# Mutations in a minibinder against a Variovorax surface-adhesin E family protein

Target, a surface-adhesin E family protein from Variovorax: MEGVEVKRWLVWILWSGMALHARAGTDWFTVVGDPKDPNANTVQIDPEAAVMQGARKNMYMRVSRSTRRLNWESLAYRSYEARVAFDCREKKAEYMIATFYPDPLWRGLPAITTDYADQPKPMELRDFDPNPTERIIRAACRGVGGDVRP

Starting binder: MSAEEKVERKYRRLYRELSRKHPDADFVVRVLVSGDRAYFVFFDENGEDTAFSADYNLKTGKTKMYKFPARRGL

The predicted pose of the binder on its target:
Amino acid sequence: MEGVEVKRWLVWILWSGMALHARAGTDWFTVVGDPKDPNANTVQIDPEAAVMQGARKNMYMRVSRSTRRLNWESLAYRSYEARVAFDCREKKAEYMIATFYPDPLWRGLPAITTDYADQPKPMELRDFDPNPTERIIRAACRGVGGDVRP
Amino acid sequence: MSAEEKVERKYRRLYRELSRKHPDADFVVRVLVSGDRAYFVFFDENGEDTAFSADYNLKTGKTKMYKFPARRGL
């Protein structure tokens, strides 16, 4: 139609009509941070509700960040709840689905839920210093393939 | 005025204001509406690794602006 590319300042308008609550994990274990401090970087998992799915351990995880960040879809968030698949042999973790909150500490209405099952996203926790990834995986994988004594 | 019309007018105004302050930026805008809030993200795909967001309260008309690193991922 036109031979000149039009600026795309309005490309994406998303309306969120439903919040997927991560089964409201009922027994959150704090790996790092402080779930009462909106300015803390905080990670919690619910190991009691974990489910084995093949060679992976699927677990609810929630994260509150001390600063505003972008998700993979370039939407801003302060916190999220997720279902994470932990590979306890390879010591890796991937997000299967995540529900994002504009506010810290999972407060208010969730903004959007994104399903990553077809292209799982790596759990990296960028700019989280010290980076807790190994600690989270170790906590999530307790009692699977190794940590029997405690 | 409908929520859609409020959101449209607001992002046009924010885009104009940000573009004036950052004339070399080529902003892309993402908008998410949830409840009585609209959330805007402006980022320059070819520019600095900096993003701007606005939290717009559709009931009160108040807006809060934020500047933060545009690094994507979790």
């Amino acid at each position: 139609m036109e031979g000149v590319e039009v600026k795309r300042w309005l490309v994406w308008i998303l309306w969120s009509g439903m919040a997927l609550h991560a089964r409201a994990g009922t027994d959150w274990f704090t790996v790092v941070g402080d779930p009462k401090d909106p300015n803390a970087n905080t990670v919690q998992i619910d190991p009691e509700a974990a489910v084995m799915q093949g060679a992976r351990k699927n677990m609810y995880m929630r994260v509150s960040r001390s600063t505003r960040r972008l998700n993979w879809e370039s939407l801003a968030y302060r916190s999220y709840e997720a279902r994470v698949a932990f590979d306890c042999r390879e010591k890796k973790a991937e997000y299967m689905i995540a529900t994002f909150y504009p506010d810290p500490l999972w407060r208010g209405l969730p903004a959007i839920t994104t399903d990553y099952a077809d292209q799982p996203k790596p759990m990296e926790l960028r700019d989280f210093d010290p980076n807790p990834t190994e600690r989270i995986i170790r906590a999530a994988c307790r009692g699977v393939g190794g940590d029997v004594r405690p | 005025m409908s929520a859609e019309e409020k959101v449209e007018r607001k992002y046009r105004r924010l885009y104009r204001e940000l573009s004036r302050k950052h004339p070399d930026a080529d902003f892309v805008v993402r908008v998410l509406v949830s409840g009585d809030r609209a959330y805007f993200v402006f980022f320059d795909e070819n520019g600095e690794d900096t993003a701007f967001s606005a939290d717009y309260n559709l009931k009160t008309g108040k807006t809060k602006m934020y500047k933060f690193p545009a690094r994507r991922g979790l």

All structures and binding effects described here were predicted by computation, and none was measured at the bench.

Step 1. A51->G was made in the third strand of the starting binder, the initial reference, where alanine grazed target L70. The predicted verdict was much weaker binding, and no reliable bound arrangement emerged. Glycine removes a small hydrophobic contact and makes a strand more flexible, either of which may have contributed.

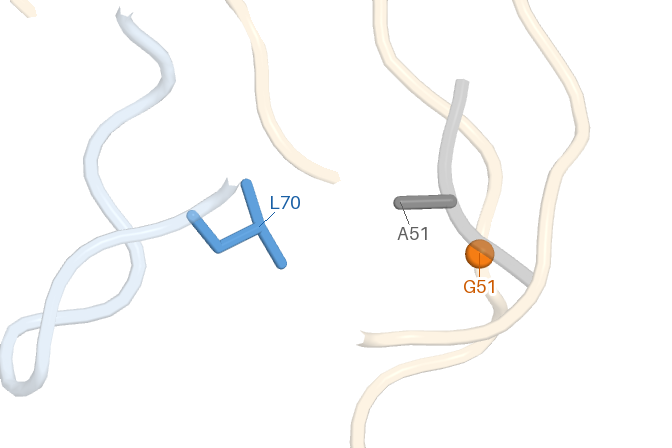
A51->G beside target L70, with the old side chain gray, the new one orange and target residues blue. Throughout, dashed lines are the polar contacts of just the one model drawn; the discussion ignores those that don't recur across predictions.

Step 2. Y39->R replaced a second-strand tyrosine that rested against target P102. Given this mutation, the binder was expected to bind less well. Arginine still reached P102 and binder R30 gained target S74, but binder L32 and V41 lost target A111 and L75, respectively. A flexible, charged side chain probably supported this largely nonpolar patch less well than a flat ring.

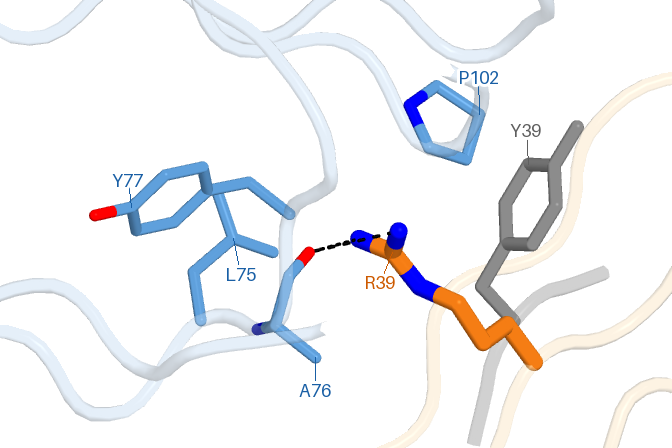
Y39->R with target L75, A76, Y77 and P102.

Step 3. D26->Y changed a loop aspartate that had no lasting contact with the target. The resulting sequence bound with about the same predicted tightness. Tyrosine found no steady partner either, although binder F68 gained target A76. The position seemed to lie outside the interface, and the mutation was not kept.

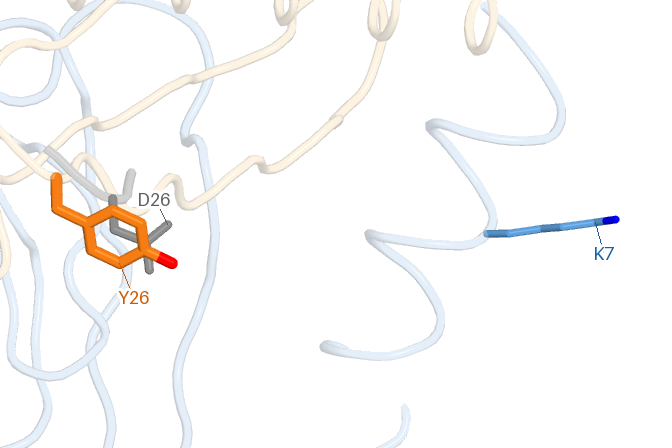
D26->Y with target K7.

Step 4. L74->M altered the binder's C-terminal residue, which packed against target N71, Y77, Y80, Y95 and F100 and formed backbone hydrogen bonds with E124 and L125. The modelled grip was tightened, and this design became the reference. Methionine kept those bonds and the contacts with Y80, Y95 and F100, exchanging N71 and Y77 for target W72. Its unbranched chain and polarizable sulfur plausibly fitted the aromatic pocket better than leucine did.

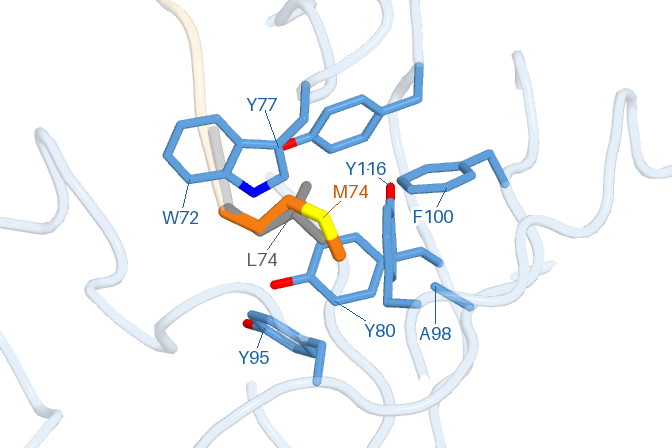
L74->M among target W72, Y77, Y80, Y95, A98, F100 and Y116.

Step 5. Y39->F removed the hydroxyl from a ring that now lay against target P102 and A111. With it, the binder was predicted to grip less well. Phenylalanine retained only P102, and binder R71 lost its backbone bond to target L70. Binder S34 gained a hydrogen bond to target P110, while target D103 formed a salt bridge with binder R37 but also approached the like-charged binder D55. Since arginine had also fallen short, the whole tyrosine side chain appeared to matter, although no hydrogen bond from its hydroxyl was seen.

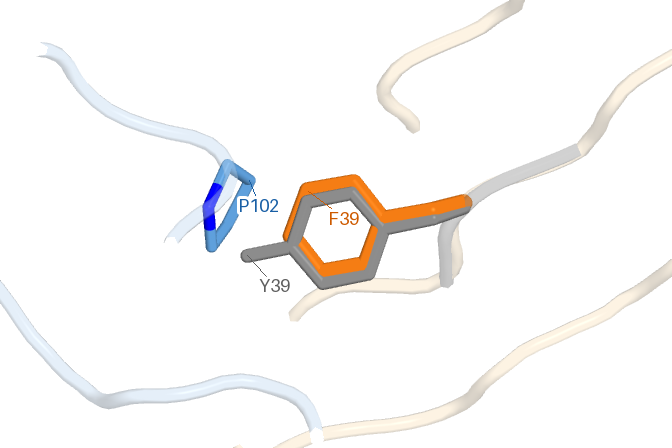
Y39->F with target P102, the old binder laid onto the new pose.

Step 6. F68->W enlarged a fourth-strand ring that lay across target R68, R69, L70 and A76. The computed verdict was far poorer binding, with no dependable placement on the target. The indole may have been too bulky for the space beside this target segment.

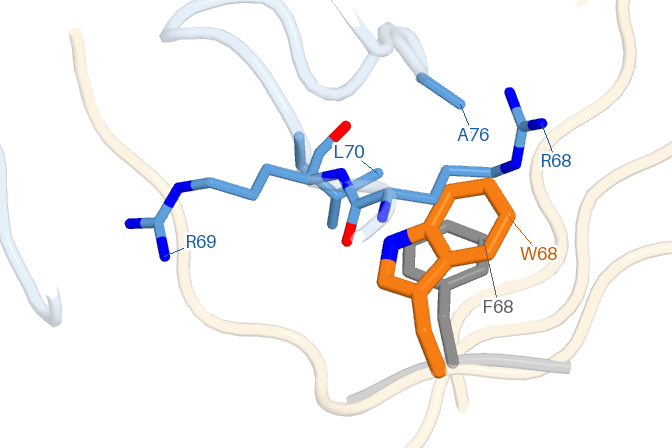
F68->W laid onto the earlier pose, with target R68, R69, L70 and A76.

Step 7. R71->D reversed a charge in the binder's C-terminal loop, where arginine formed a salt bridge with target D127 and a backbone bond with target L70. So changed, the binder was expected to bind far worse. Both interactions disappeared, the aspartate sat near D127, and binder V41 lost target L75. Repulsion between the carboxylates likely outweighed new contacts from binder E8 and Y11 to target W9 and a salt bridge from binder D55 to target R68.

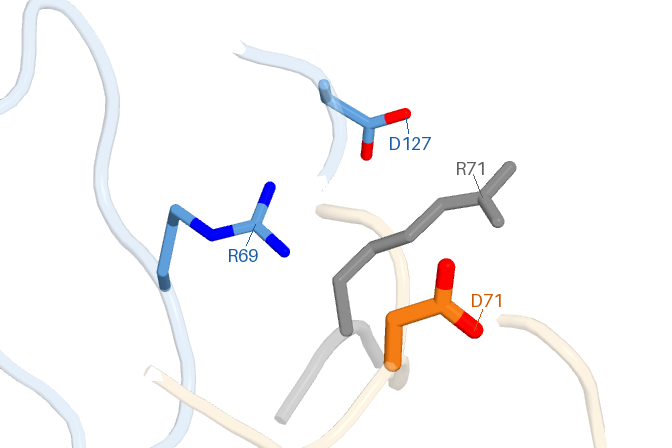
R71->D with target R69 and D127, the old binder laid onto the new pose.

Step 8. R30->A shortened a first-strand arginine that only brushed target E73 and S74 in the reference. The sequence containing it bound much more loosely in the prediction. Alanine made faint contact with target W12 and S74. These contacts did not explain so large an effect, though arginine had bonded to the target E73 backbone in the starting design, which alanine's side chain cannot do.

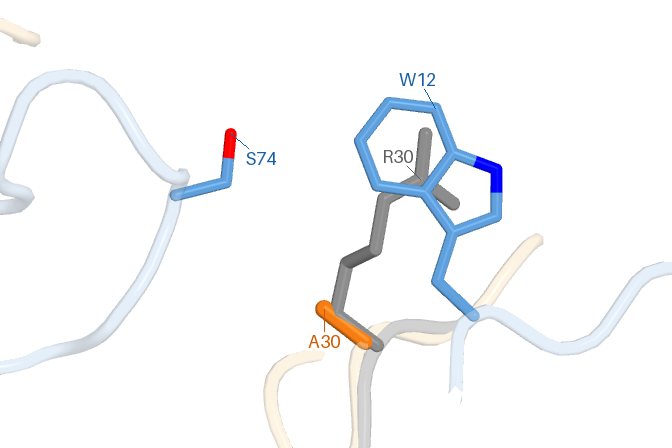
R30->A with target W12 and S74, the old binder laid onto the new pose.

Step 9. A51->L put a larger side chain where the third-strand alanine lightly touched target L70. The predicted grip was greatly loosened. Leucine did pack against L70, and binder G73 gained a hydrogen bond to target R69, but binder V41 lost target L75 and binder R71 lost its salt bridge to target D127. Taken with the glycine result, this suggested room for a methyl group and little more.

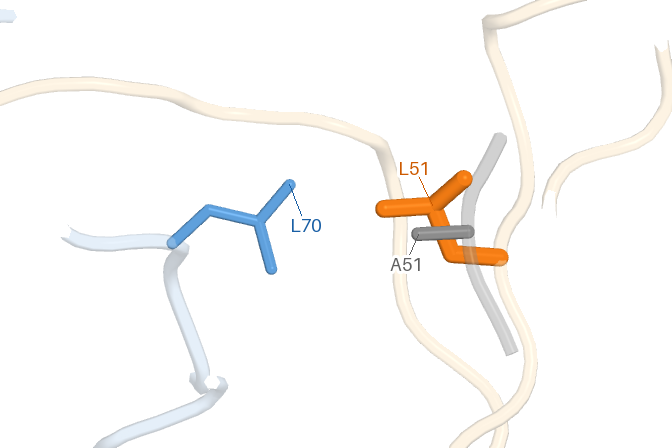
A51->L beside target L70.

Step 10. S53->A removed a third-strand hydroxyl from a residue in marginal contact with target R68 and A76. With this mutation, the modelled binder gripped less well. Alanine grazed only A76, and the binder shifted. Binder S34 and Y39 gained target P110 and binder M74 gained target Y116, but M74 lost its backbone bond to target E124, and binder L32 lost target A111. The serine may have helped set the binder's position.

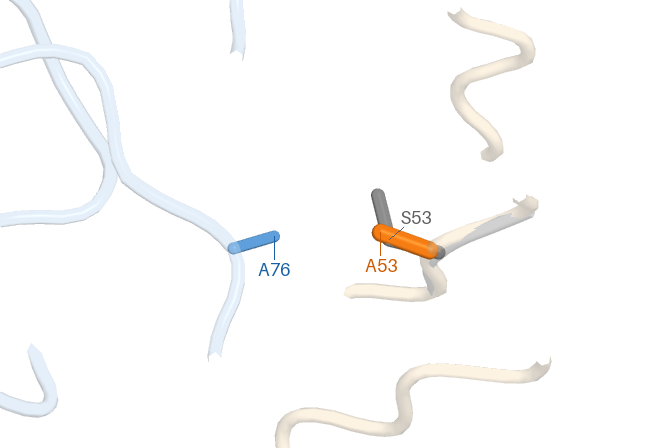
S53->A with target A76, the old binder laid onto the new pose.

Step 11. F68->Q placed a polar side chain where the ring had covered target R68, R69, L70 and A76. The predicted verdict was roughly steady binding, and the reference was retained. Glutamine scarcely reached R68, but in a shifted pose binder S53 and A70 engaged that arginine, and binder Y39 met target L75. These gains apparently offset the missing ring and lost contacts with target A76, Y77 and A111.

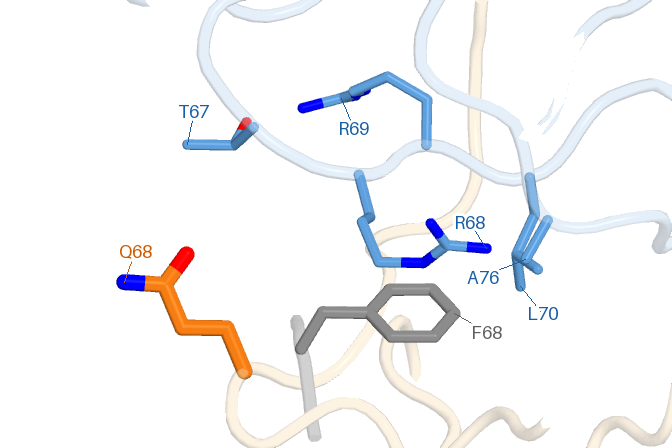
F68->Q with target T67, R68, R69, L70 and A76.

Step 12. G73->S added a side chain to the C-terminal loop glycine, whose backbone hydrogen-bonded to target L70 and Y77. Given serine, the binder was expected to bind worse. Both bonds survived, and serine added hydrogen bonds to target R65 and R126 as well as packing against R69 and R126. The added contacts did not account for the decline; the loop may have needed a backbone shape that glycine adopts more easily.

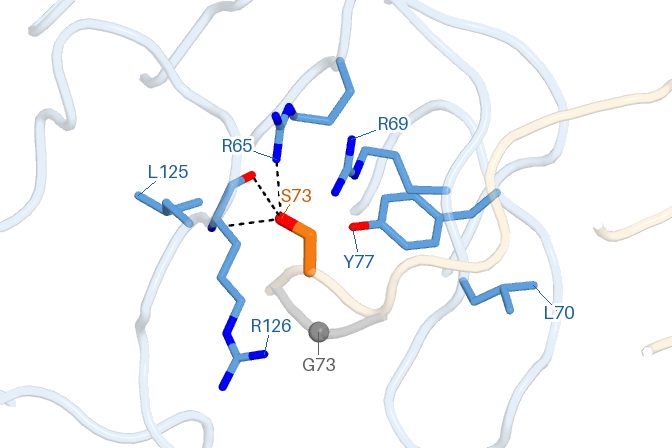
G73->S with target R65, R69, L70, Y77, L125 and R126, the old binder laid onto the new pose.

Step 13. F68->Y added a hydroxyl to the fourth-strand ring lying on target R68, R69, L70 and A76. This sequence was computed to bind far more loosely, and no convincing complex formed. Both enlarged rings had now fared badly while glutamine was tolerated, which pointed to a limit on size more than a need for aromaticity.

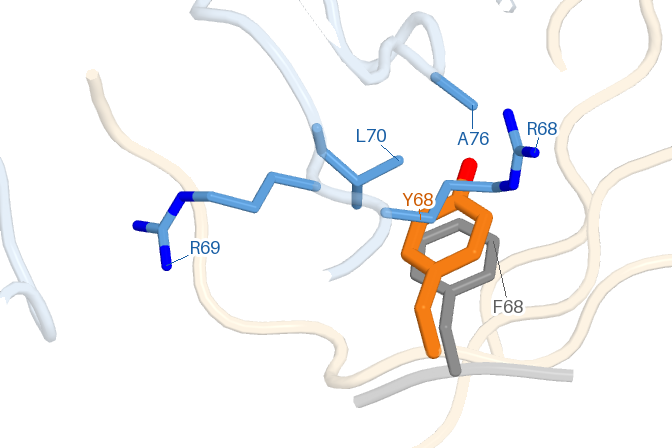
F68->Y laid onto the earlier pose, with target R68, R69, L70 and A76.

Step 14. D55->I replaced a third-strand aspartate that lacked a steady partner on the target. The predicted grip was thereby tightened, and this design, still carrying L74->M, became the reference. Isoleucine packed against target P102. Binder R72 gained contacts with target N71 and W72, and binder G73 bonded to target R69, whereas the salt bridge to target D127 and the backbone bonds to target E124 and L125 were lost. A nonpolar, strand-favoring residue probably suited the proline better than a carboxylate, particularly with target D103 adjacent.

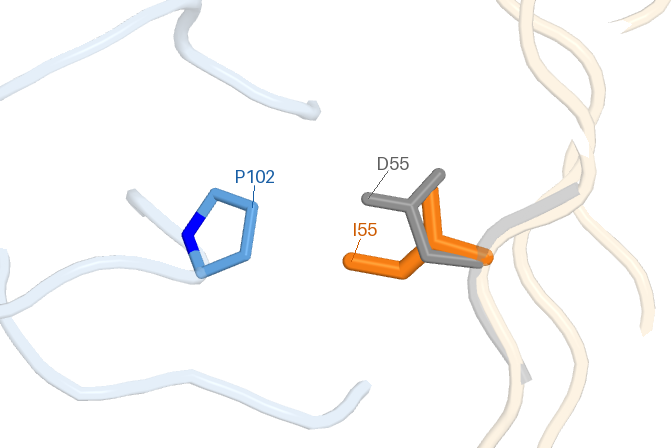
D55->I with target P102, the old binder laid onto the new pose.

Step 15. R12->E reversed a charge on the binder's helix, at a position without persistent target contact. With it, the binder was predicted to grip about the same. Glutamate also remained unengaged, and binder R30 lost its bond to the target E73 backbone. Charge here seemed to matter little, and the mutation was not carried forward.

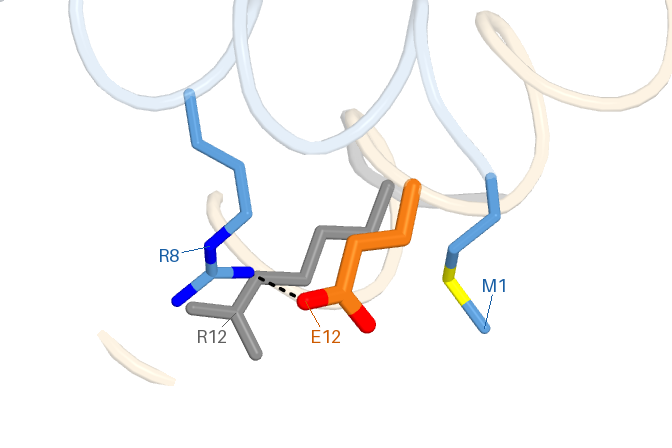
R12->E with target M1 and R8.

Step 16. G73->E introduced an acidic side chain at the loop glycine, whose backbone now bonded to target R69, L70 and Y77. The computed verdict was much worse binding, with no trustworthy pose. As with serine, losing glycine's flexibility may have been costly, here perhaps compounded by bulk and by charge near target D127.

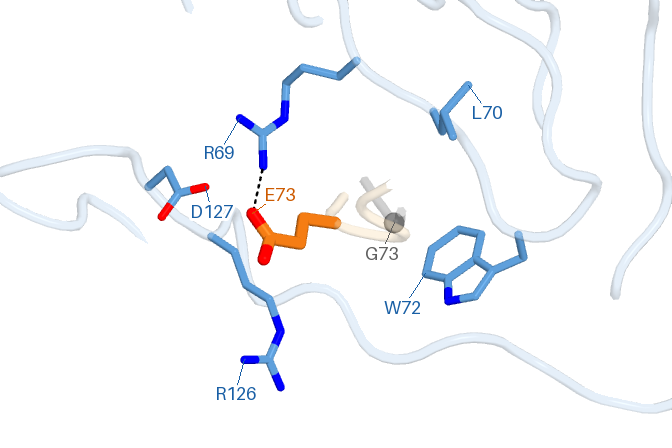
G73->E with target R69, L70, W72, R126 and D127.

The best design carried L74->M + D55->I and was predicted to bind far better than the starting binder, with a confidently modelled interface.

Final binder: MSAEEKVERKYRRLYRELSRKHPDADFVVRVLVSGDRAYFVFFDENGEDTAFSAIYNLKTGKTKMYKFPARRGM

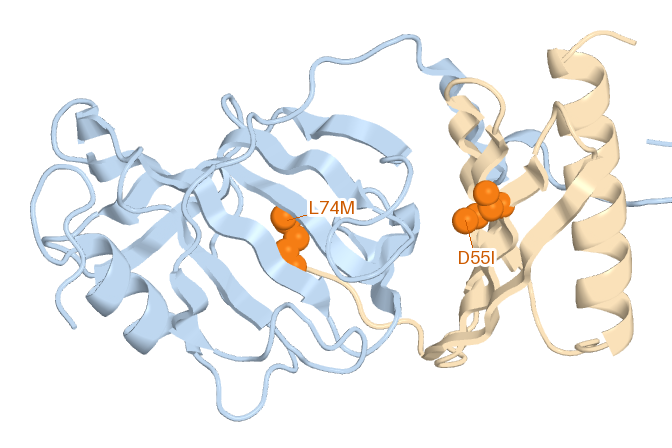
The final complex, with the target pale blue, the binder pale orange and the side chains that differ from the start as orange spheres.

In this complex, binder V29, V31 and V33 paired through their backbones with the target stretch from L10 to S16, and binder E4 and Y11 packed against the same stretch. Binder L32, V41 and F43 together covered target L14, L70, S74, L75, A76, A111 and I112. Neither the pairing nor these side chains was tested by mutation.

Against this target, the predictions favored that largely hydrophobic sheet, together with a C-terminal loop bonded to target R69, L70 and Y77. In the binder, they favored methionine at 74 for the aromatic pocket of target W72, Y80, Y95, F100 and Y116, and isoleucine at 55 against target P102. They also favored keeping the binder's R30, Y39, A51, S53 and G73. Binder position 68 accepted phenylalanine or glutamine, while 12 and 26 were indifferent to the mutations tried. The predictions argued against larger rings at 68, glycine or leucine at 51, and a side chain at 73. They also disfavored an acid at 71, facing target D127, although arginine's salt bridge there appeared dispensable.